The surface this nanobody covers, on an ABC transporter sequence from Arthrobacter, is a patchwork of short helical stretches, strands and loops. It offers exposed tryptophans, several acidic side chains and a glycine-rich turn with accessible backbone.

The target sequence: MELMGQVEHHDQLRAWARGDITAEAAVELLIRAFGGRFADRGNAWVVPDEPSAWVDWEKIPEWTGGLSGGERRFLLLAASLGGGEPADLSDVSMLDYALQDLLLDALRHAGGRRVF

The starting nanobody: EVQLVESGGGQVETGGSLRLSCQASGSISDFNRAAWFRQRPGKEREFVATINRDGDITTYGSSVKGRFTISRDNAKSTVYLQMNSLKPEDTAVYYCYAKRLGSRSWGQGTQVTVSS

Residues are numbered sequentially along each chain, without antibody-specific numbering. All structures and binding effects here come from computation, and none has been tested experimentally. Every substitution is in the binder, and each mutant is built from and compared with the best design so far, the incumbent.

What happens with tyrosine in place of Ile57, isoleucine in place of Thr59 and threonine in place of Ser103? In CDR2, Ile57 rests on the target's Arg18 and Gly19, and Thr59 on its Trp16; CDR3's Ser103 grazes target Gly84. Predicted binding is far worse. No reliable pose emerges, so the blame cannot be placed on any one substitution.

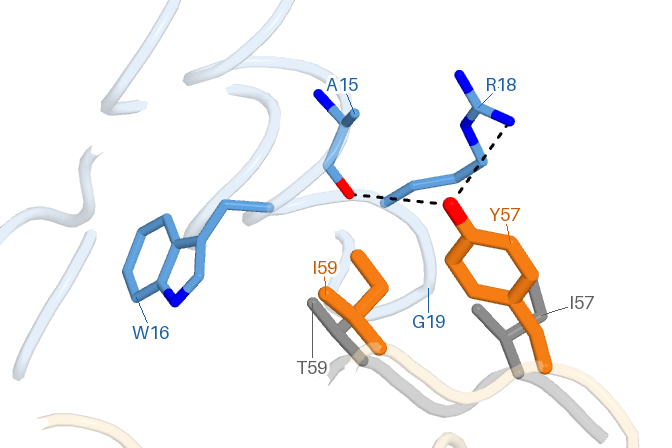
Tyrosine in place of Ile57 and isoleucine in place of Thr59 near target Trp16, Arg18 and Gly19, with old side chains gray, new ones orange and target residues blue. Dashes in these pictures mark polar contacts in a single prediction; only those that persist from model to model count as bonds in the text.

Would aspartate in place of Asn32 and proline in place of Arg33 hurt? In CDR1, Asn32 hydrogen-bonds to target Thr22, while Arg33 forms a salt bridge with target Asp20 and hydrogen-bonds to the backbone of Trp16 and Ala17. No, they are predicted to help, and this mutant becomes the incumbent. Pro33 sits against Asp20, Asp32 only brushes the target, and the binder's Arg104 gains a hydrogen bond to the backbone of target Gly83. With so much lost, the contacts do not readily explain the gain.

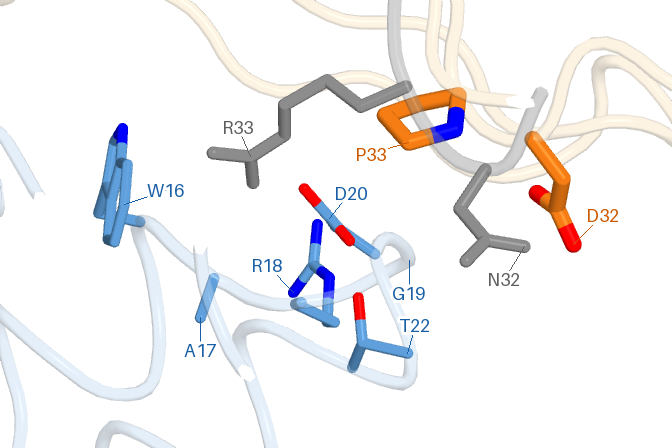
Proline in place of Arg33 and aspartate in place of Asn32, with target Trp16, Ala17, Asp20 and Thr22.

Is a mutant with isoleucine in place of Pro33, leucine in place of Thr59 and alanine in place of Lys99 a downgrade? Pro33 touches target Asp20, and Thr59 now only skims the Trp16 region. CDR3's Lys99 forms a salt bridge with Asp20 and hydrogen-bonds to target Thr22 and the Gly82 backbone. Yes, a large predicted downgrade, with no dependable pose. Losing the lysine is a plausible cause, since alanine can make none of those bonds, but it is not tested alone.

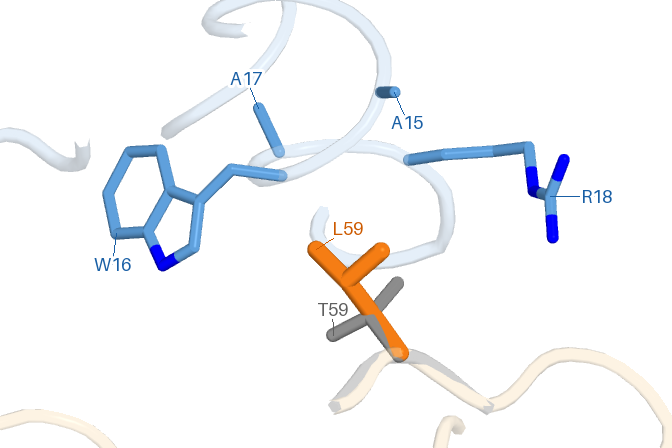
Leucine in place of Thr59, overlaid on the earlier design's pose, near target Ala15, Trp16 and Arg18.

How does leucine in place of Ala34 affect binding? This CDR1 alanine has no lasting contact with the target. Predicted binding is impaired. Leucine makes no lasting contact either, so any effect is presumably indirect, perhaps through the binder's own packing.

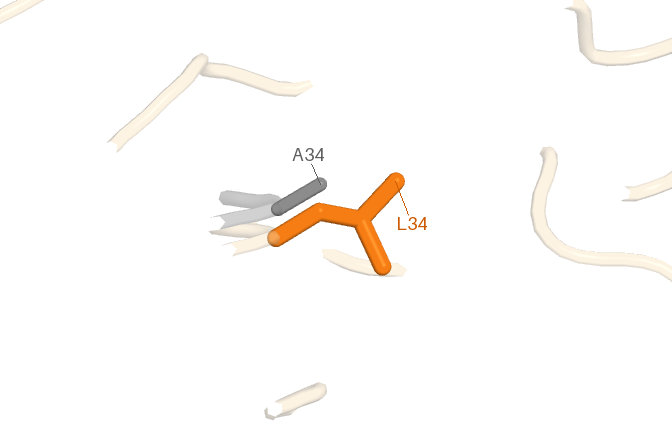
Leucine in place of Ala34, with no target residue near enough to show.

Would glutamine in place of Lys99 and histidine in place of Arg104 do harm? Lys99 links the target's Asp20, Thr22 and Gly82, while Arg104 lies along its Gly83 and Gly84. Yes, they are predicted to hurt badly, and the complex cannot be modeled with confidence. Together they strip positive charge from a loop facing acidic side chains and backbone carbonyls, which may be the trouble.

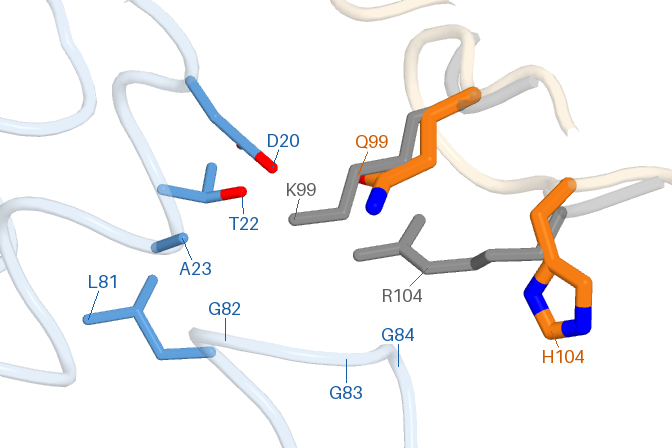
Glutamine in place of Lys99 and histidine in place of Arg104, overlaid on the earlier design's pose, near target Asp20, Thr22 and Gly82 to Gly84.

Should isoleucine in place of Thr59, on its own, count as a step down? The threonine makes only glancing contact with target Ala15, Trp16 and Arg18. No, it is a predicted upgrade and the new incumbent. Ile59 packs against Trp16 and Arg18. It keeps threonine's branched shape but trades the hydroxyl for hydrocarbon, which probably suits the tryptophan ring. That shifts suspicion in the first mutant toward Tyr57 or Thr103, although the background differs.

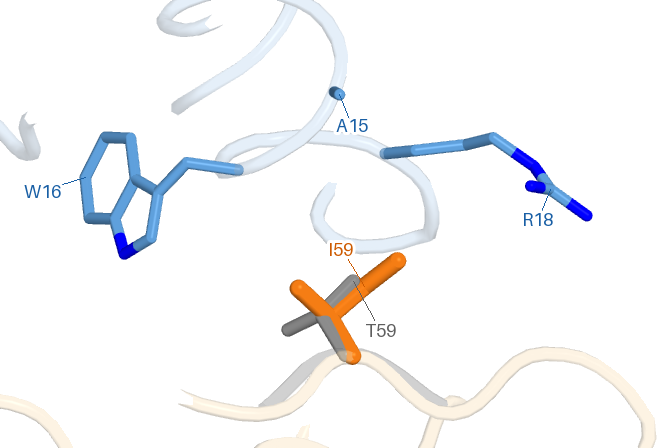
Isoleucine in place of Thr59, with target Ala15, Trp16 and Arg18.

What comes of isoleucine in place of Asp32, phenylalanine in place of Ile59 and asparagine in place of Lys99? Asp32 grazes target Gly19, Ile59 covers target Trp16 and Arg18, and Lys99 holds its salt bridge and hydrogen bonds. Predicted binding is much poorer, with no trustworthy pose. Once again a collapse accompanies the loss of Lys99, and once again other substitutions could share the blame.

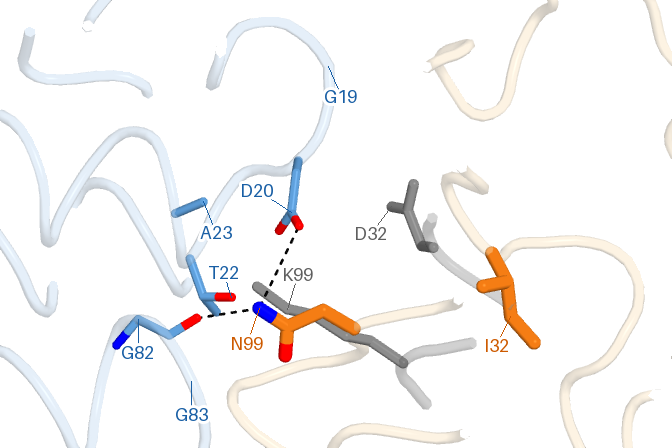
Asparagine in place of Lys99 and isoleucine in place of Asp32, with target Gly19, Asp20, Thr22 and Gly82.

Would serine in place of Pro33, leucine in place of Ala34 and arginine in place of Tyr97 weaken binding? Pro33 leans on target Asp20; the other two have no stable target contact. No, the model favors this mutant, and all three substitutions carry forward. Ser33 hydrogen-bonds to Asp20, Arg97 just reaches it, and the binder's Asp32 gains a hydrogen bond to target Thr22. A hydroxyl and a nearby positive charge plausibly suit the carboxylate, though neither is isolated. Leu34, unfavorable alone earlier, still makes no lasting contact and may simply be a passenger.

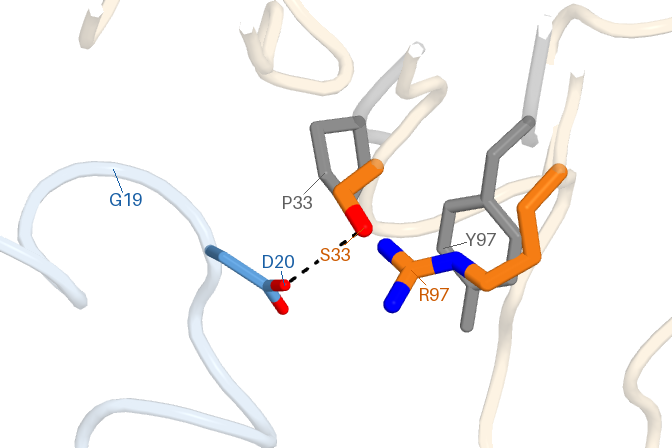
Serine in place of Pro33 and arginine in place of Tyr97, with target Gly19 and Asp20.

Are lysine in place of Asn52 and glutamine in place of Arg100 a step backward? Asn52 sits against target Gly19, and Arg100 lightly touches target Gly84. Yes, a long way back in the prediction, with no convincing pose. A long lysine may not fit so close to the target's backbone, though losing Arg100 could also matter.

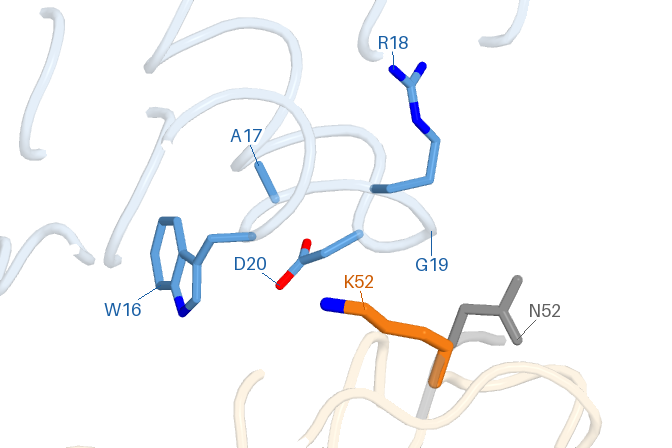
Lysine in place of Asn52, beside the target stretch from Trp16 to Asp20.

What is the effect of glutamate in place of Asp32 and glutamine in place of Leu101? Asp32 hydrogen-bonds to target Thr22, and Leu101 packs against target Leu81. Modeled binding is worse. Glu32 merely brushes the target, Gln101 loses contact, and the binder's Lys99 and Ser103 give up some of their hold on the glycine-rich turn. The longer acid may overshoot Thr22, and a polar amide is probably a poor partner for leucine.

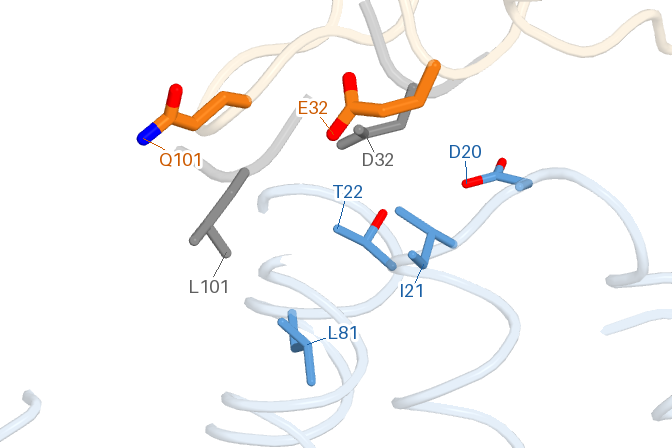
Glutamate in place of Asp32 and glutamine in place of Leu101, with target Asp20, Thr22 and Leu81.

Would glycine in place of Ile57 hurt? The isoleucine lies across target Arg18 and Gly19. Yes, it is predicted to hurt a great deal. Gly57 has no steady contact with the target, and this substitution comes alone. The likely cost is the lost packing, perhaps compounded by a more flexible CDR2.

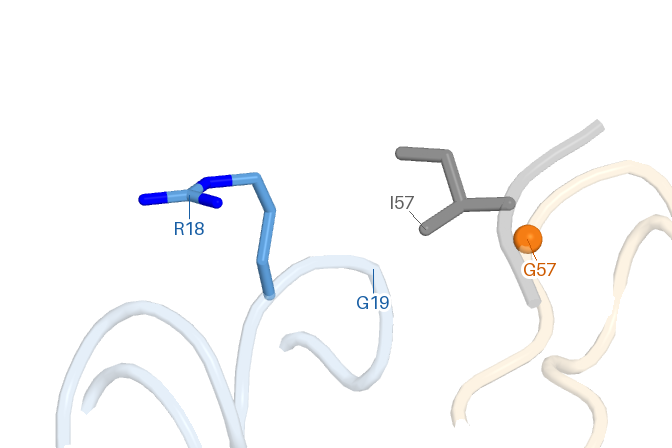
Glycine in place of Ile57, with target Arg18 and Gly19.

Do glutamine in place of Asp32, valine in place of Ile57 and tyrosine in place of Arg97 make a lesser design? The outgoing residues respectively bond to target Thr22, cover its Arg18 and Gly19, and graze its Asp20. Yes, the prediction is a downgrade. Val57 keeps the packing, but Gln32 misses the hydrogen bond, Tyr97 only skims target Gly83, and the binder's Ser33 stops packing on Asp20. The loss may therefore lie around Asp20 and Thr22, despite a new hydrogen bond from the binder's Asn52 to the target's Gly19 backbone.

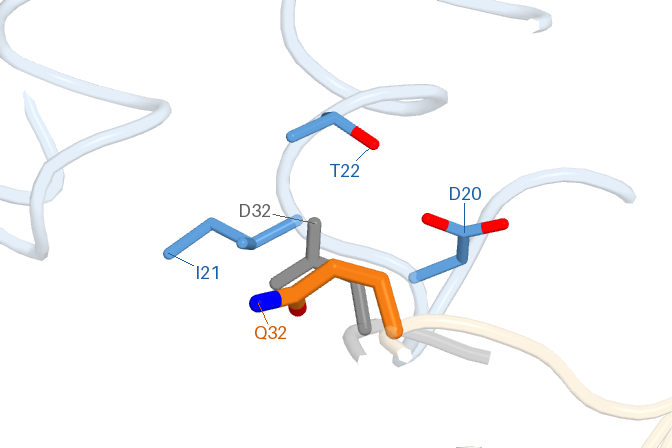
Glutamine in place of Asp32, with target Asp20, Ile21 and Thr22.

How does binding respond to glutamine in place of Ile57 and valine in place of Ile59? The first isoleucine covers target Arg18 and Gly19, the second target Trp16. Predicted binding is essentially unchanged, and the incumbent stays. Both newcomers keep those contacts. Position 57 apparently needs enough side chain to cover the loop, and it need not be strictly hydrophobic.

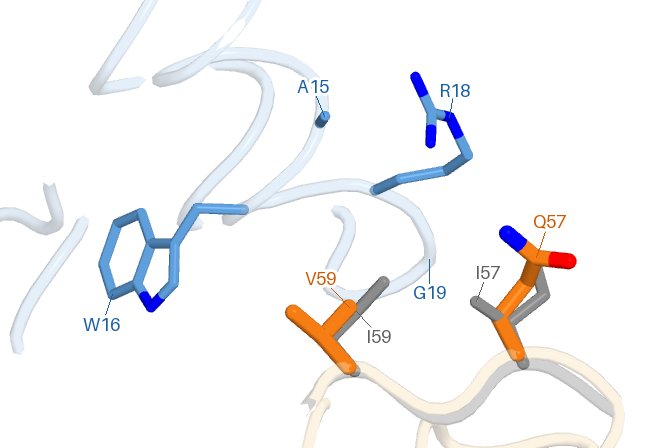
Glutamine in place of Ile57 and valine in place of Ile59, with target Trp16, Arg18 and Gly19.

Would aspartate in place of Ser103 and serine in place of Arg104 cost anything? Ser103 shares a backbone hydrogen bond with target Gly84, and Arg104 now forms salt bridges with target Glu58 and Glu85. Yes, they are expected to weaken binding. Asp103 loses contact, and Ser104 hydrogen-bonds to the backbone of target Gly83 but cannot replace the salt bridges. Shifting the loop toward negative charge probably suits this acidic patch poorly.

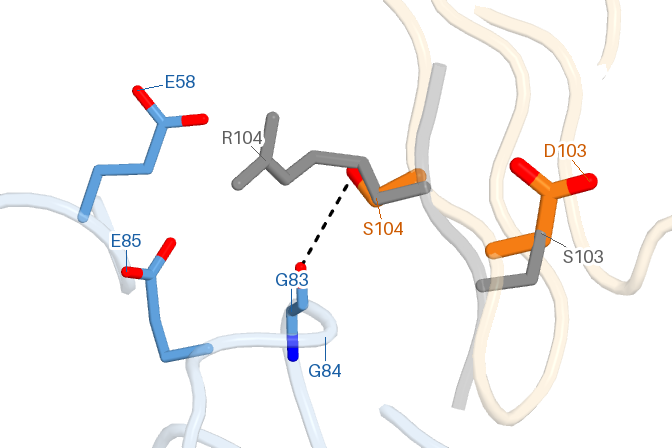
Serine in place of Arg104 and aspartate in place of Ser103, with target Glu58, Gly83, Gly84 and Glu85.

Are tryptophan in place of Ile59 and tyrosine in place of Gly102 a downgrade? Ile59 rests on target Trp16, and Gly102 makes a backbone hydrogen bond with target Gly84. Yes, a predicted downgrade. Trp59 reaches target Trp16 and Asp49, and Tyr102 meets target Pro86. But the backbone bond from position 102 is gone, and the binder's Asp32 comes close to the like-charged target Asp20. Those costs may outweigh the added contact.

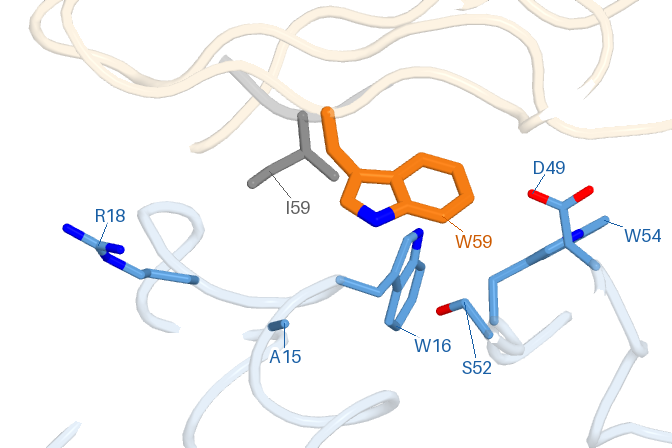
Tryptophan in place of Ile59, with target Trp16, Arg18, Asp49 and Trp54.

What results from aspartate in place of Ile59, glutamine in place of Leu101 and asparagine in place of Ser103? The current residues meet the target's Trp16, Leu81 and Gly84 backbone, respectively. Predicted binding is severely impaired, and no credible pose is found. Making two hydrophobic contact residues polar is a likely reason, though the effects cannot be separated.

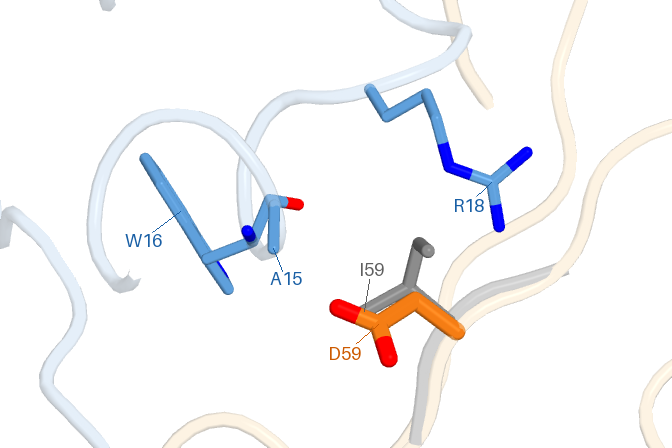
Aspartate in place of Ile59, overlaid on the earlier design's pose, near target Ala15, Trp16 and Arg18.

The best design overall carries Asp32, Ser33, Leu34, Ile59 and Arg97. Its interface is modeled with confidence, and its predicted binding is far better than that of the starting nanobody.

Its sequence: EVQLVESGGGQVETGGSLRLSCQASGSISDFDSLAWFRQRPGKEREFVATINRDGDITIYGSSVKGRFTISRDNAKSTVYLQMNSLKPEDTAVYYCRAKRLGSRSWGQGTQVTVSS

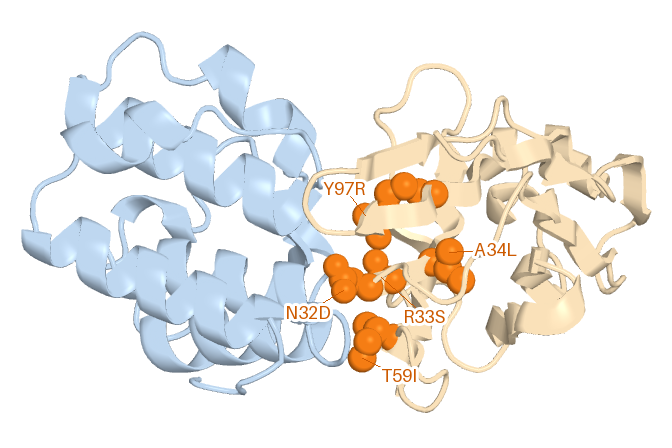
The whole final complex, with the target pale blue, the binder pale orange and the side chains that differ from the start as orange spheres.

Against this target, the predictions favor short polar residues at binder positions 32 and 33, bonding to target Thr22 and Asp20, with Lys99 tying those residues to the glycine-rich turn. They favor a modest branched hydrophobe at 59 against target Trp16, and a medium-sized side chain at 57 over Arg18 and Gly19. In CDR3, they favor Leu101 against target Leu81, small residues at 102 and 103 whose backbone meets Gly84, and Arg104 between Glu58 and Glu85.

The binder's framework contributes too, though it is never varied. Phe37 and Phe47 cover the target's tryptophans, Glu44 and Arg45 pair with opposite charges, and Ser62 and Trp106 add hydrogen bonds.

The clearest thing to avoid is glycine at 57. With less certainty, because these substitutions come in combinations, the predictions also argue against removing the positive charge at 99 or 104, lengthening the side chain at 32 or 52, putting an aromatic ring or an acid at 59, and making position 101 polar.